The starting design is an antibody Fv modelled against a Cro/CI family transcriptional regulator from Pseudomonadota, with both chains resting on a largely helical surface.

Target sequence: MEELKHFLNSLSLKEQRDFAERCGTTLGYLRKSISKKSILGAEICVAIERESKGEVTRKHLVPHWEFRWPELIE

Starting design: VH: QVQLVQSGAEVKKPGSSVKVSCKASGYNFDDGNISWVRQAPGQGLEWIGGIELDDDYTNYNAKFQGRVTITVDKSTTTAYMELSSLRSEDTAVYFCARKDFIGGMGYIEVWGQGTTVTVSS VL: DIQMTQSPSSLSASVGDRVTITCKASQSIYNQLAWYQQKPGKAPKFLIYAASNRASGVPDRFSGSGSGTDFTLTISSLQPEDFATYFCQQNYIRPYTFGQGTKLEIK

Co-folded model of the target and the binder:
């Protein structure tokens, strides 16, 4: 979640909103989830990784990501 | 239980404006978004625009830019859509819909019952 | 704007049939596709989000699949209450466009 916060803060406000849109969510929801340390839905996490070009990964976003994506264990 | 209740049917003349309300009950208006969608008689669905409830950020389909205004009154948990310079092709049923994201469980989407707007001379 | 094309425009089927409706996007929308059911005189009912996830309360005979540009809604065993018009919608890039709809009728 800190990685997502840093990534968003590197963008202009317009870019932040466009990013959230391409992830199928809203900027307000992402900011609230960062503040409350809430777990994002699996589809939103995958979209964040895609739209950030890997700067923010599903492993960054989800504690115990291994249960959600066991195929990522190395 | 979450519900969206819209204002009643409207009959308007060309060139006038209409303001449709969408009152929410059963949850707060602090976050999420409200979208507006219309359906002309016998036609498909068309997204008009929306508003993010946390900071009132609006976005519109360019087709309606300059003619549509979406607003929210958080004290009454009511969203509004105002369409100006009405034409006969604006005759449609207008729907509001609310989208809420529920973390790892996905999201919930609820629709209002629709408001019929008829534009005739 | 992203164009959404559904097929067929209409179909007739019997109770118990397996029904498939397709939706094509004019460019990749990844998995950001929703399906809706609409009965005459009613608001659309939310069925599927992110291409394949059923909304709360939607029977498991409804399933969605696909990614990129090609998407499918399947009803595995058609029930009398399933006769309606079905719409897809992309929510990847504004404006969030809908397909033209598929009307499912009783044979």
């Amino acid at each position: 979640m800190e990685e997502l916060k840093h990534f968003l803060n590197s963008l202009s406000l317009k870019e932040q909103r466009d990013f959230a849109e391409r992830c199928g969510t809203t900027l307000g929801y992402l900011r609230k989830s960062i503040s409350k340390k809430s777990i994002l839905g699996a589809e939103i996490c995958v979209a964040i990784e895609r739209e950030s070009k890997g700067e923010v990964t599903r492993k960054h976003l989800v504690p115990h990501w291994e249960f959600r994506w066991p195929e990522l264990i190395e | 239980q979450v519900q969206l209740v819209q204002s009643g049917a409207e009959v308007k003349k060309p060139g006038s404006s209409v303001k449709v309300s969408c009152k929410a009950s059963g949850y707060n208006f602090d976050d999420g978004n409200i979208s507006w969608v219309r359906q002309a008689p016998g036609q498909g669905l068309e997204w008009i625009g929306g508003i993010e409830l946390d900071d009132d950020y609006t976005n519109y389909n360019a087709k309606f830019q300059g003619r549509v205004t979406i607003t929210v009154d958080k004290s009454t948990t009511t969203a509004y859509m105002e369409l100006s310079s009405l034409r006969s092709e604006d005759t449609a049923v207008y729907f509001c819909a609310r989208k809420d994201f529920i973390g790892g469980m996905g999201y919930i989407e609820v629709w209002g019952q629709g408001t019929t707007v008829t534009v005739s001379s | 704007d992203i164009q959404m094309t559904q097929s067929p425009s209409s179909l007739s089927a019997s109770v118990g049939d397996r029904v498939t409706i397709t939706c094509k996007a004019s460019q990749s929308i990844y998995n950001q596709l929703a399906w809706y059911q609409q009965k005459p005189g009613k608001a659309p009912k939310f069925l599927i989000y992110a291409a394949s996830n059923r909304a709360s309360g939607v029977p498991d005979r409804f399933s969605g699949s696909g990614s990129g540009t090609d998407f499918t809604l399947t009803i595995s065993s058609l029930q009398p209450e399933d006769f309606a018009t079905y719409f897809c919608q992309q929510n990847y890039i504004r404006p969030y466009t809908f397909g033209q709809g598929t009307k499912l009728e009783i044979k």

Numbering is sequential along each chain; binder residues carry VH or VL, and the others are the target's. VH E52 and VH D55 form salt bridges with R17, VH F101 lies against G24, T25, Y29 and I44, and CDR-L3 meets E21, R22 and E51. All structures and effects described come from computational prediction, not measurement. Each variant is made from, and compared with, the best design so far, the incumbent.

## VH G104Y

What does VH G104Y do to a CDR-H3 glycine whose backbone hydrogen-bonds to that of I39?

Predicted affinity is about unchanged, and the start remains the incumbent. The tyrosine gives up that bond and rests against R68, apparently an even trade.

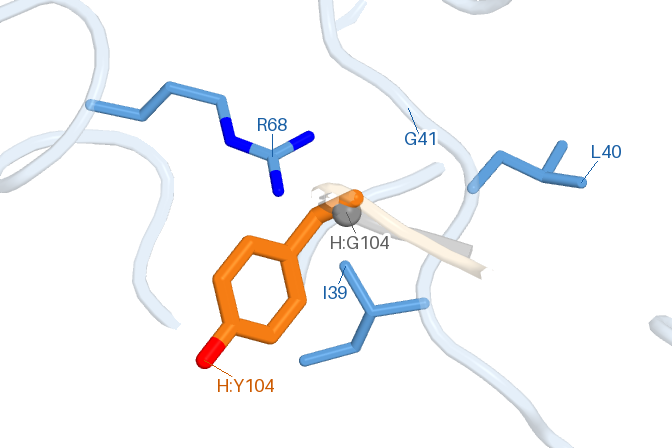
VH G104Y near I39, L40, G41 and R68, with the old residue gray, the new one orange and target residues blue. Each close-up shows one of several predicted models, with close polar atoms joined by dashes; a bond that most other predictions lack is treated as absent in the text.

## VH Y57N/VL Y96R

VH Y57 lies against R17, while VL Y96 only grazes E21. How does VH Y57N/VL Y96R fare?

Predicted binding is far weaker. The variant cannot be placed reliably on the target, so no contacts show which mutation is responsible.

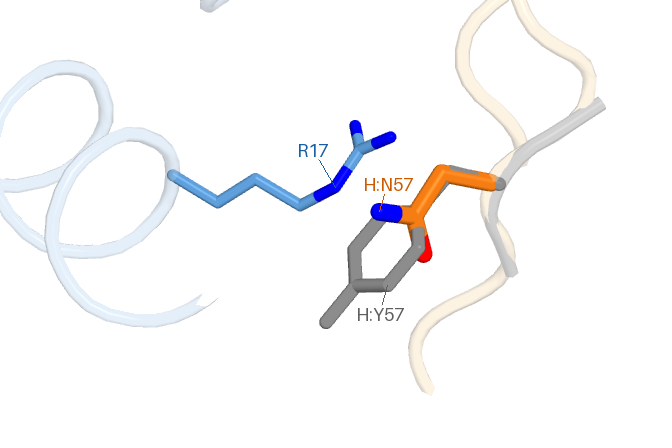
VH Y57N beside R17, overlaid on the incumbent's pose.

## VH L53I/VL R94Y

What follows from VH L53I/VL R94Y, where the leucine has no steady partner and the arginine holds E21 by a salt bridge and a backbone hydrogen bond?

Predicted affinity decreases sharply, and no dependable pose emerges. Losing the charge pair is a plausible cause, though neither mutation is tested alone.

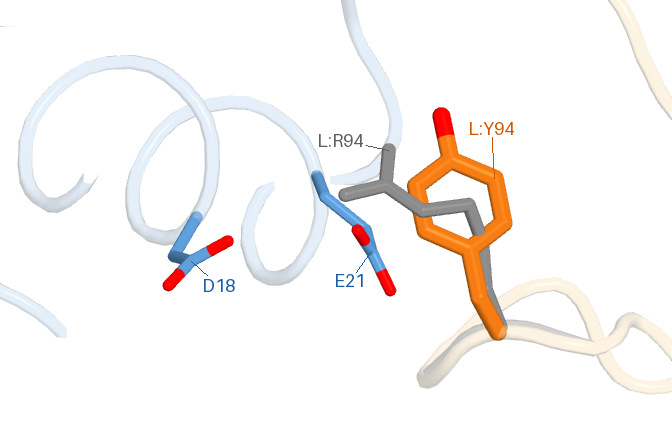
VL R94Y near D18 and E21, overlaid on the incumbent's pose.

## VL Y96R

And VL Y96R by itself, replacing the CDR-L3 tyrosine that grazes E21?

Predicted binding is far stronger, and this variant becomes the incumbent. The arginine forms a salt bridge with E21, a likely source of the gain. The pose also shifts, bringing VH M105 against I44 and bonding the VH G104 backbone to T25. This points to VH Y57N as the harmful half of the earlier pair.

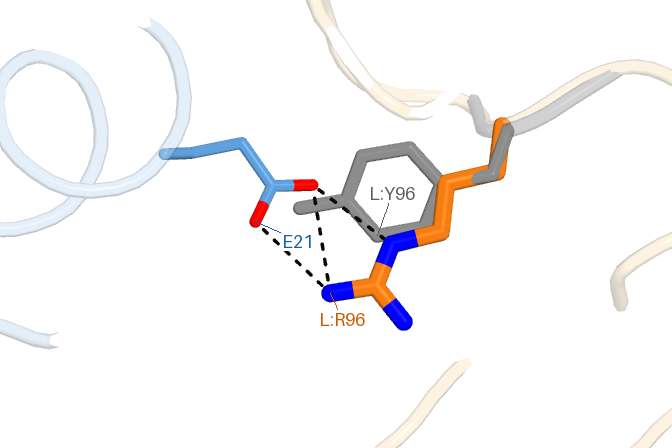
VL Y96R beside E21, with the old binder overlaid on the new pose.

## VL Q32L

In CDR-L1, VL Q32 now hydrogen-bonds to the backbone of E21 and G24. What does VL Q32L do?

Predicted affinity decreases. Leucine contacts R22 and G24, but its side chain cannot hydrogen-bond, which probably leaves the target's backbone less well satisfied.

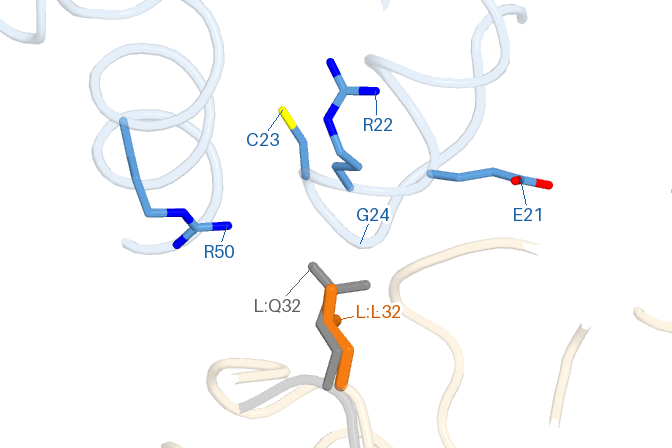
VL Q32L among E21, R22, C23, G24 and R50.

## VH G103F

What happens with VH G103F, at a glycine whose backbone hydrogen-bonds to Y29?

The variant has weaker predicted binding. The ring only brushes Y29 and I39, and the bonds to Y29 and, from VH G104, to T25 disappear. The added bulk seems to rearrange CDR-H3 while earning little contact itself.

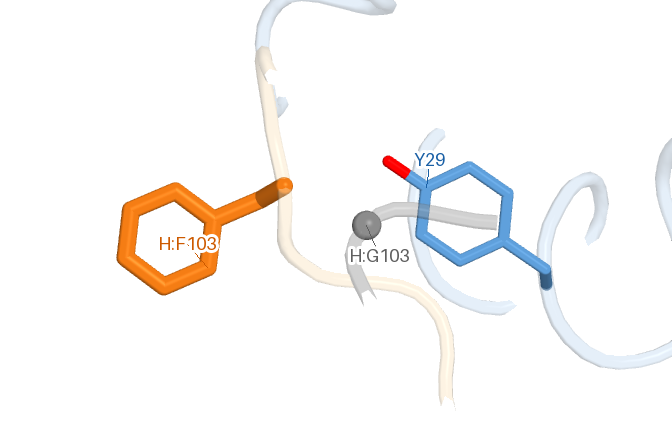
VH G103F beside Y29.

## VL N91K/Y92P

VL N91 hardly reaches E21, whereas VL Y92 lies against R22 and E51 and hydrogen-bonds to the latter. What comes of VL N91K/Y92P?

Predicted affinity decreases greatly, and the pose becomes uncertain. Proline removes the ring and hydroxyl and may bend CDR-L3, but the lysine could also contribute.

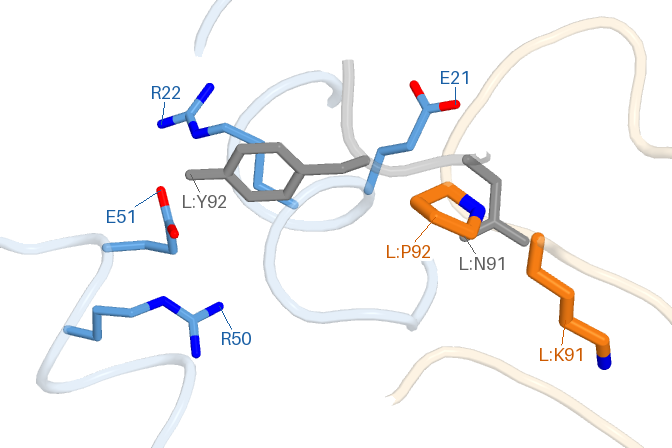
VL N91K/Y92P with E21, R22, R50 and E51.

## VH G103L/VL Y92R

How about VH G103L/VL Y92R, changing both the glycine bonded to Y29 and the tyrosine on R22 and E51?

Predicted binding is much weaker. In a shifted pose, the leucine touches S38, and the arginine pairs with E51 but sits close to R22 and R50. Repulsion from those positive charges, a disturbed CDR-H3, or both may outweigh the salt bridge.

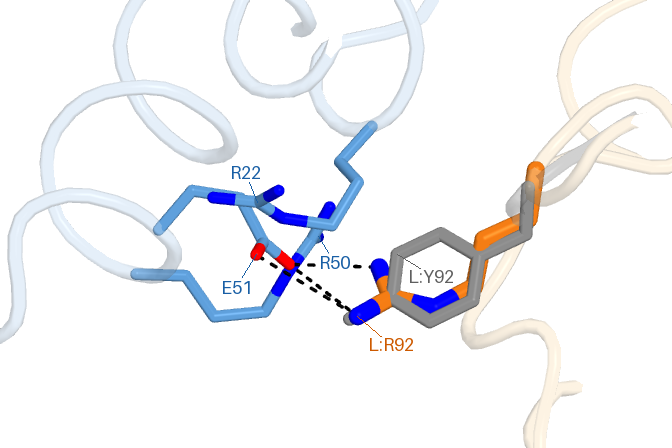
VL Y92R among R22, R50 and E51.

## VH G106L

What is the effect of VH G106L, at a CDR-H3 glycine with no consistent target contact?

Predicted affinity increases, and the mutation is carried forward. The leucine rests on T26 while its backbone hydrogen-bonds to that of G24. This hold on the loop between target helices seems to outweigh hydrogen bonds lost by VH G103 and VL Q32.

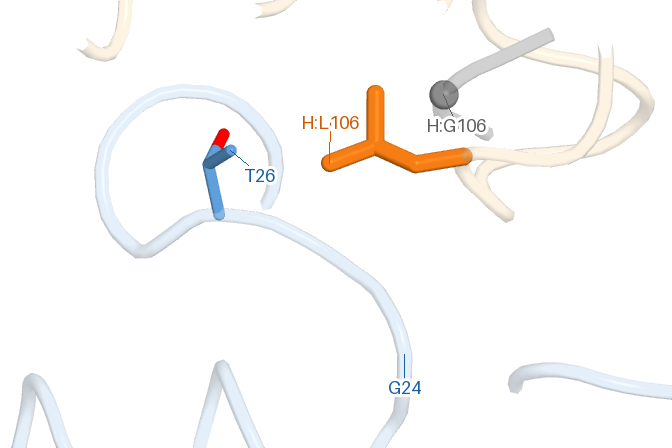
VH G106L with G24 and T26.

## VL R94K

VL R94 now forms salt bridges with both D18 and E21. How does VL R94K compare?

Predicted affinity holds roughly level, so the incumbent stays. Lysine loses D18 but keeps the bridge to E21 and adds a backbone hydrogen bond to it, suggesting that positive charge beside E21 matters most here.

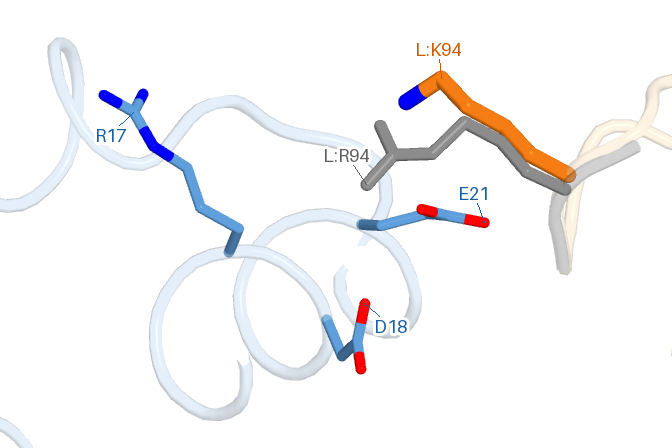
VL R94K near R17, D18 and E21.

## VL Y30S

What does VL Y30S do, given that this CDR-L1 tyrosine leans on R50?

Predicted binding is much the same, and the mutation is not kept. Serine scarcely reaches R50, but VL Q32 regains its bonds to the backbone of E21 and G24, perhaps in compensation.

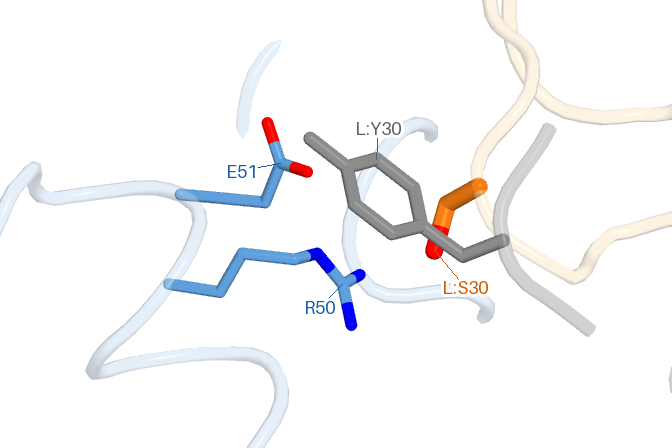
VL Y30S near R50 and E51.

## VH D54T/VL I93D

VH D54 touches G28, and VL I93 sits against R22. Where does VH D54T/VL I93D lead?

It leads to weaker predicted binding. Threonine still touches G28, while the aspartate makes only glancing contact with E21 and R22. Lost packing on R22 is a reasonable explanation, although the two mutations are not separated.

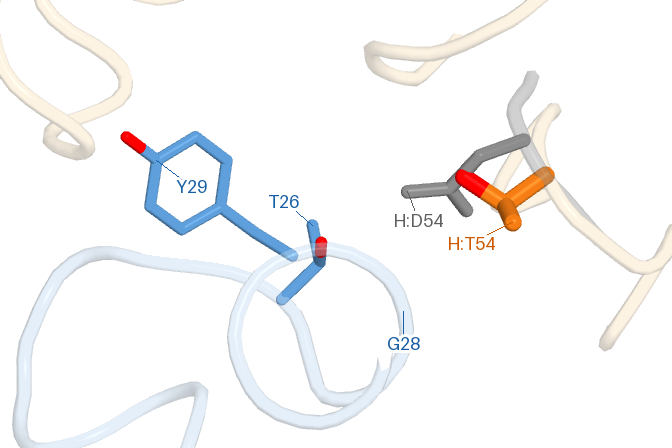
VH D54T with T26, G28 and Y29.

## VH M105Y

What about VH M105Y, at a CDR-H3 methionine nestled among C23, G24, E43 and I44?

Predicted affinity decreases. Of those four partners the tyrosine keeps only G24, and VH Y107 and VL N31 lose hydrogen bonds to E43. A flexible chain probably fits this spot better than a rigid ring.

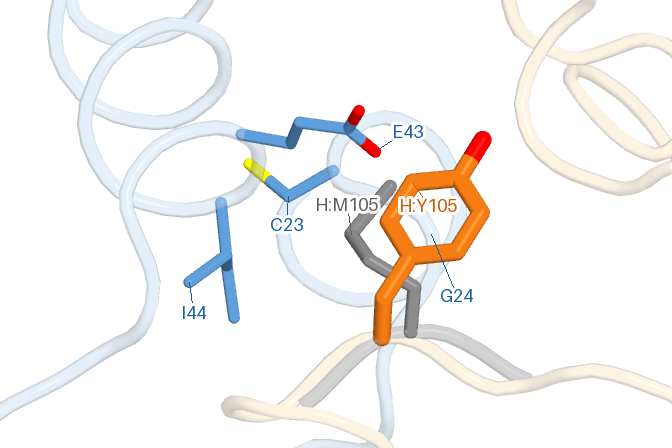
VH M105Y among C23, G24, E43 and I44.

## VH E109D/VL R96L

VH E109 has no steady target contact, and VL R96 forms a salt bridge with E21. What results from VH E109D/VL R96L?

Predicted binding is stronger, and both mutations enter the incumbent. The aspartate also lacks a steady partner and the leucine only skims E21, but VH K99 now pairs with E21, and VH D54 bonds to the backbone of Y29. E21 may need a positive partner without needing it at this position. Neither mutation can be credited alone.

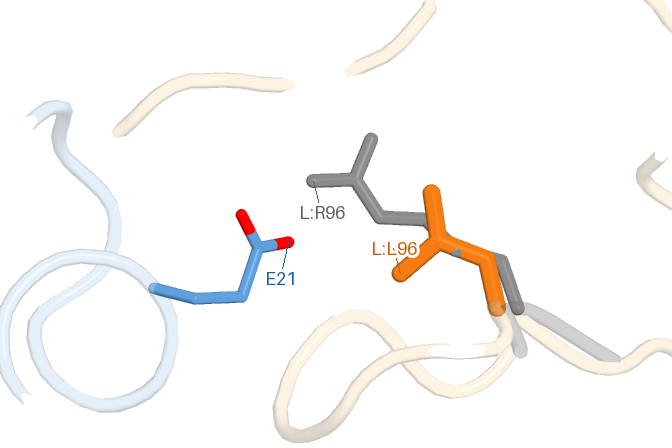
VL R96L beside E21.

## VH G104D

With VH G104 now just brushing E43 and I44, what does VH G104D bring?

It brings a decrease in predicted affinity. The aspartate makes hydrogen bonds with T25, Y29 and G41, yet VH D54 loses its hold on T26, G28 and Y29. The local gains apparently come at CDR-H2's expense.

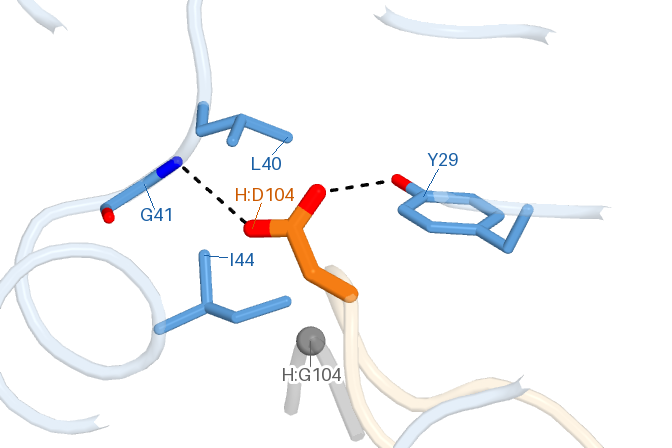
VH G104D near Y29, L40, G41 and I44, with the old binder overlaid on the new pose.

## VH G104K

And VH G104K, at the same glycine beside E43 and I44?

Predicted binding is far weaker. Lysine touches G41 and E43 without forming a salt bridge, while VH D54 and VL Q32 each lose a hydrogen bond. These changes do not fully explain so large a drop. Since tyrosine is tolerated in the starting design, charge or the altered pose may matter more than size.

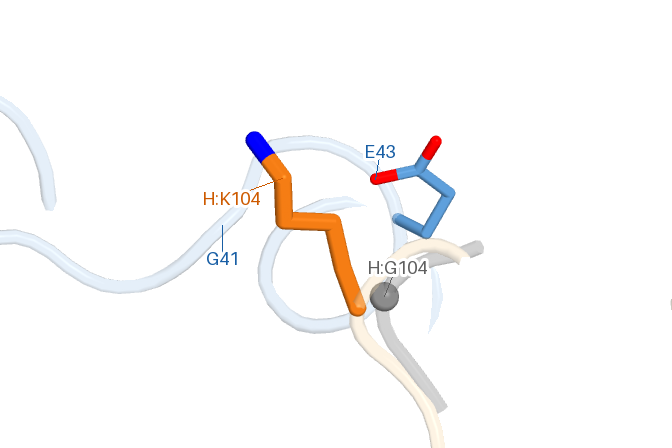
VH G104K with G41 and E43.

## VH D55Q/Y57D

In CDR-H2, VH D55 forms a salt bridge with R17 and VH Y57 lies against it. How does VH D55Q/Y57D turn out?

Predicted affinity decreases. The new aspartate pairs with R17, but the glutamine touches G28 instead, and VH E52 loses its own bridge to R17. Moving the charge seems a poor substitute for the original arrangement of acids and ring.

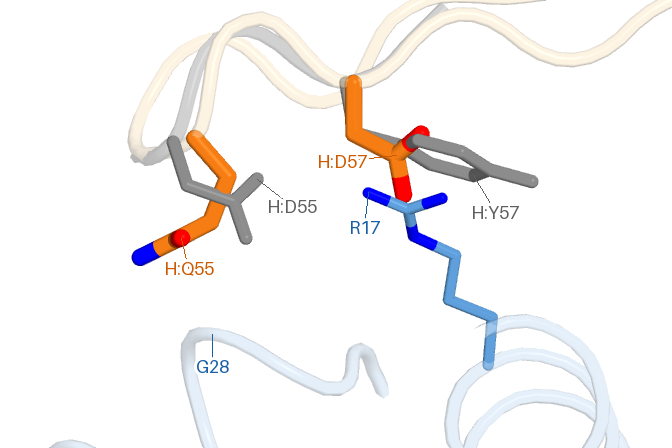
VH D55Q/Y57D with R17 and G28.

## The design and the target's preferences

Which design ranks highest overall?

It is the start with VH G106L/VH E109D/VL Y96L, and its predicted binding is far stronger than the start's.

Final design: VH: QVQLVQSGAEVKKPGSSVKVSCKASGYNFDDGNISWVRQAPGQGLEWIGGIELDDDYTNYNAKFQGRVTITVDKSTTTAYMELSSLRSEDTAVYFCARKDFIGGMLYIDVWGQGTTVTVSS VL: DIQMTQSPSSLSASVGDRVTITCKASQSIYNQLAWYQQKPGKAPKFLIYAASNRASGVPDRFSGSGSGTDFTLTISSLQPEDFATYFCQQNYIRPLTFGQGTKLEIK

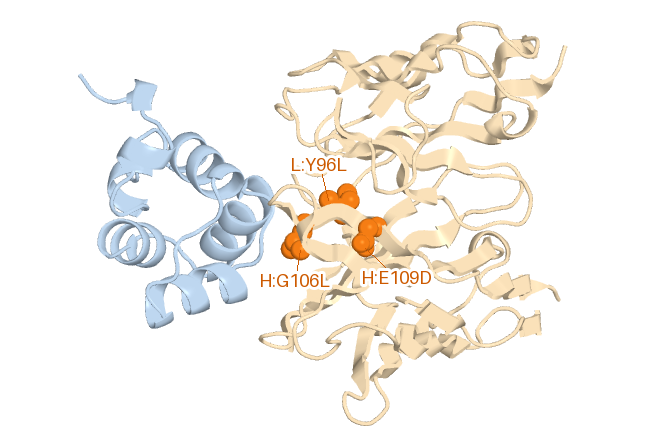
The final complex, with the target pale blue, the binder pale orange and side chains that differ from the start as orange spheres.

What does this target want from a binder?

The predictions favor matched charges along the helix bearing R17, D18 and E21. R17 takes acids at VH 52 and 55 and a tyrosine at VH 57. E21 takes arginine or lysine at VL 94, plus another positive partner, whether VH K99 or VL R96.

Around the G24 to T26 loop, they favor hydrophobic CDR-H3 side chains: phenylalanine at VH 101, flexible methionine at VH 105 and leucine at VH 106, with hydrogen bonds from VH D54 and VL Q32 nearby. VL Y92 covers R22 and E51, with VL I93 also on R22.

They disfavor bulk at VH 103, charge at VH 104, a tyrosine ring at VH 105 and a nonpolar replacement for VL Q32. Replacing VH Y57 or VL Y92, or removing the charge at VL 94, also looks costly, though that evidence comes only from paired mutations.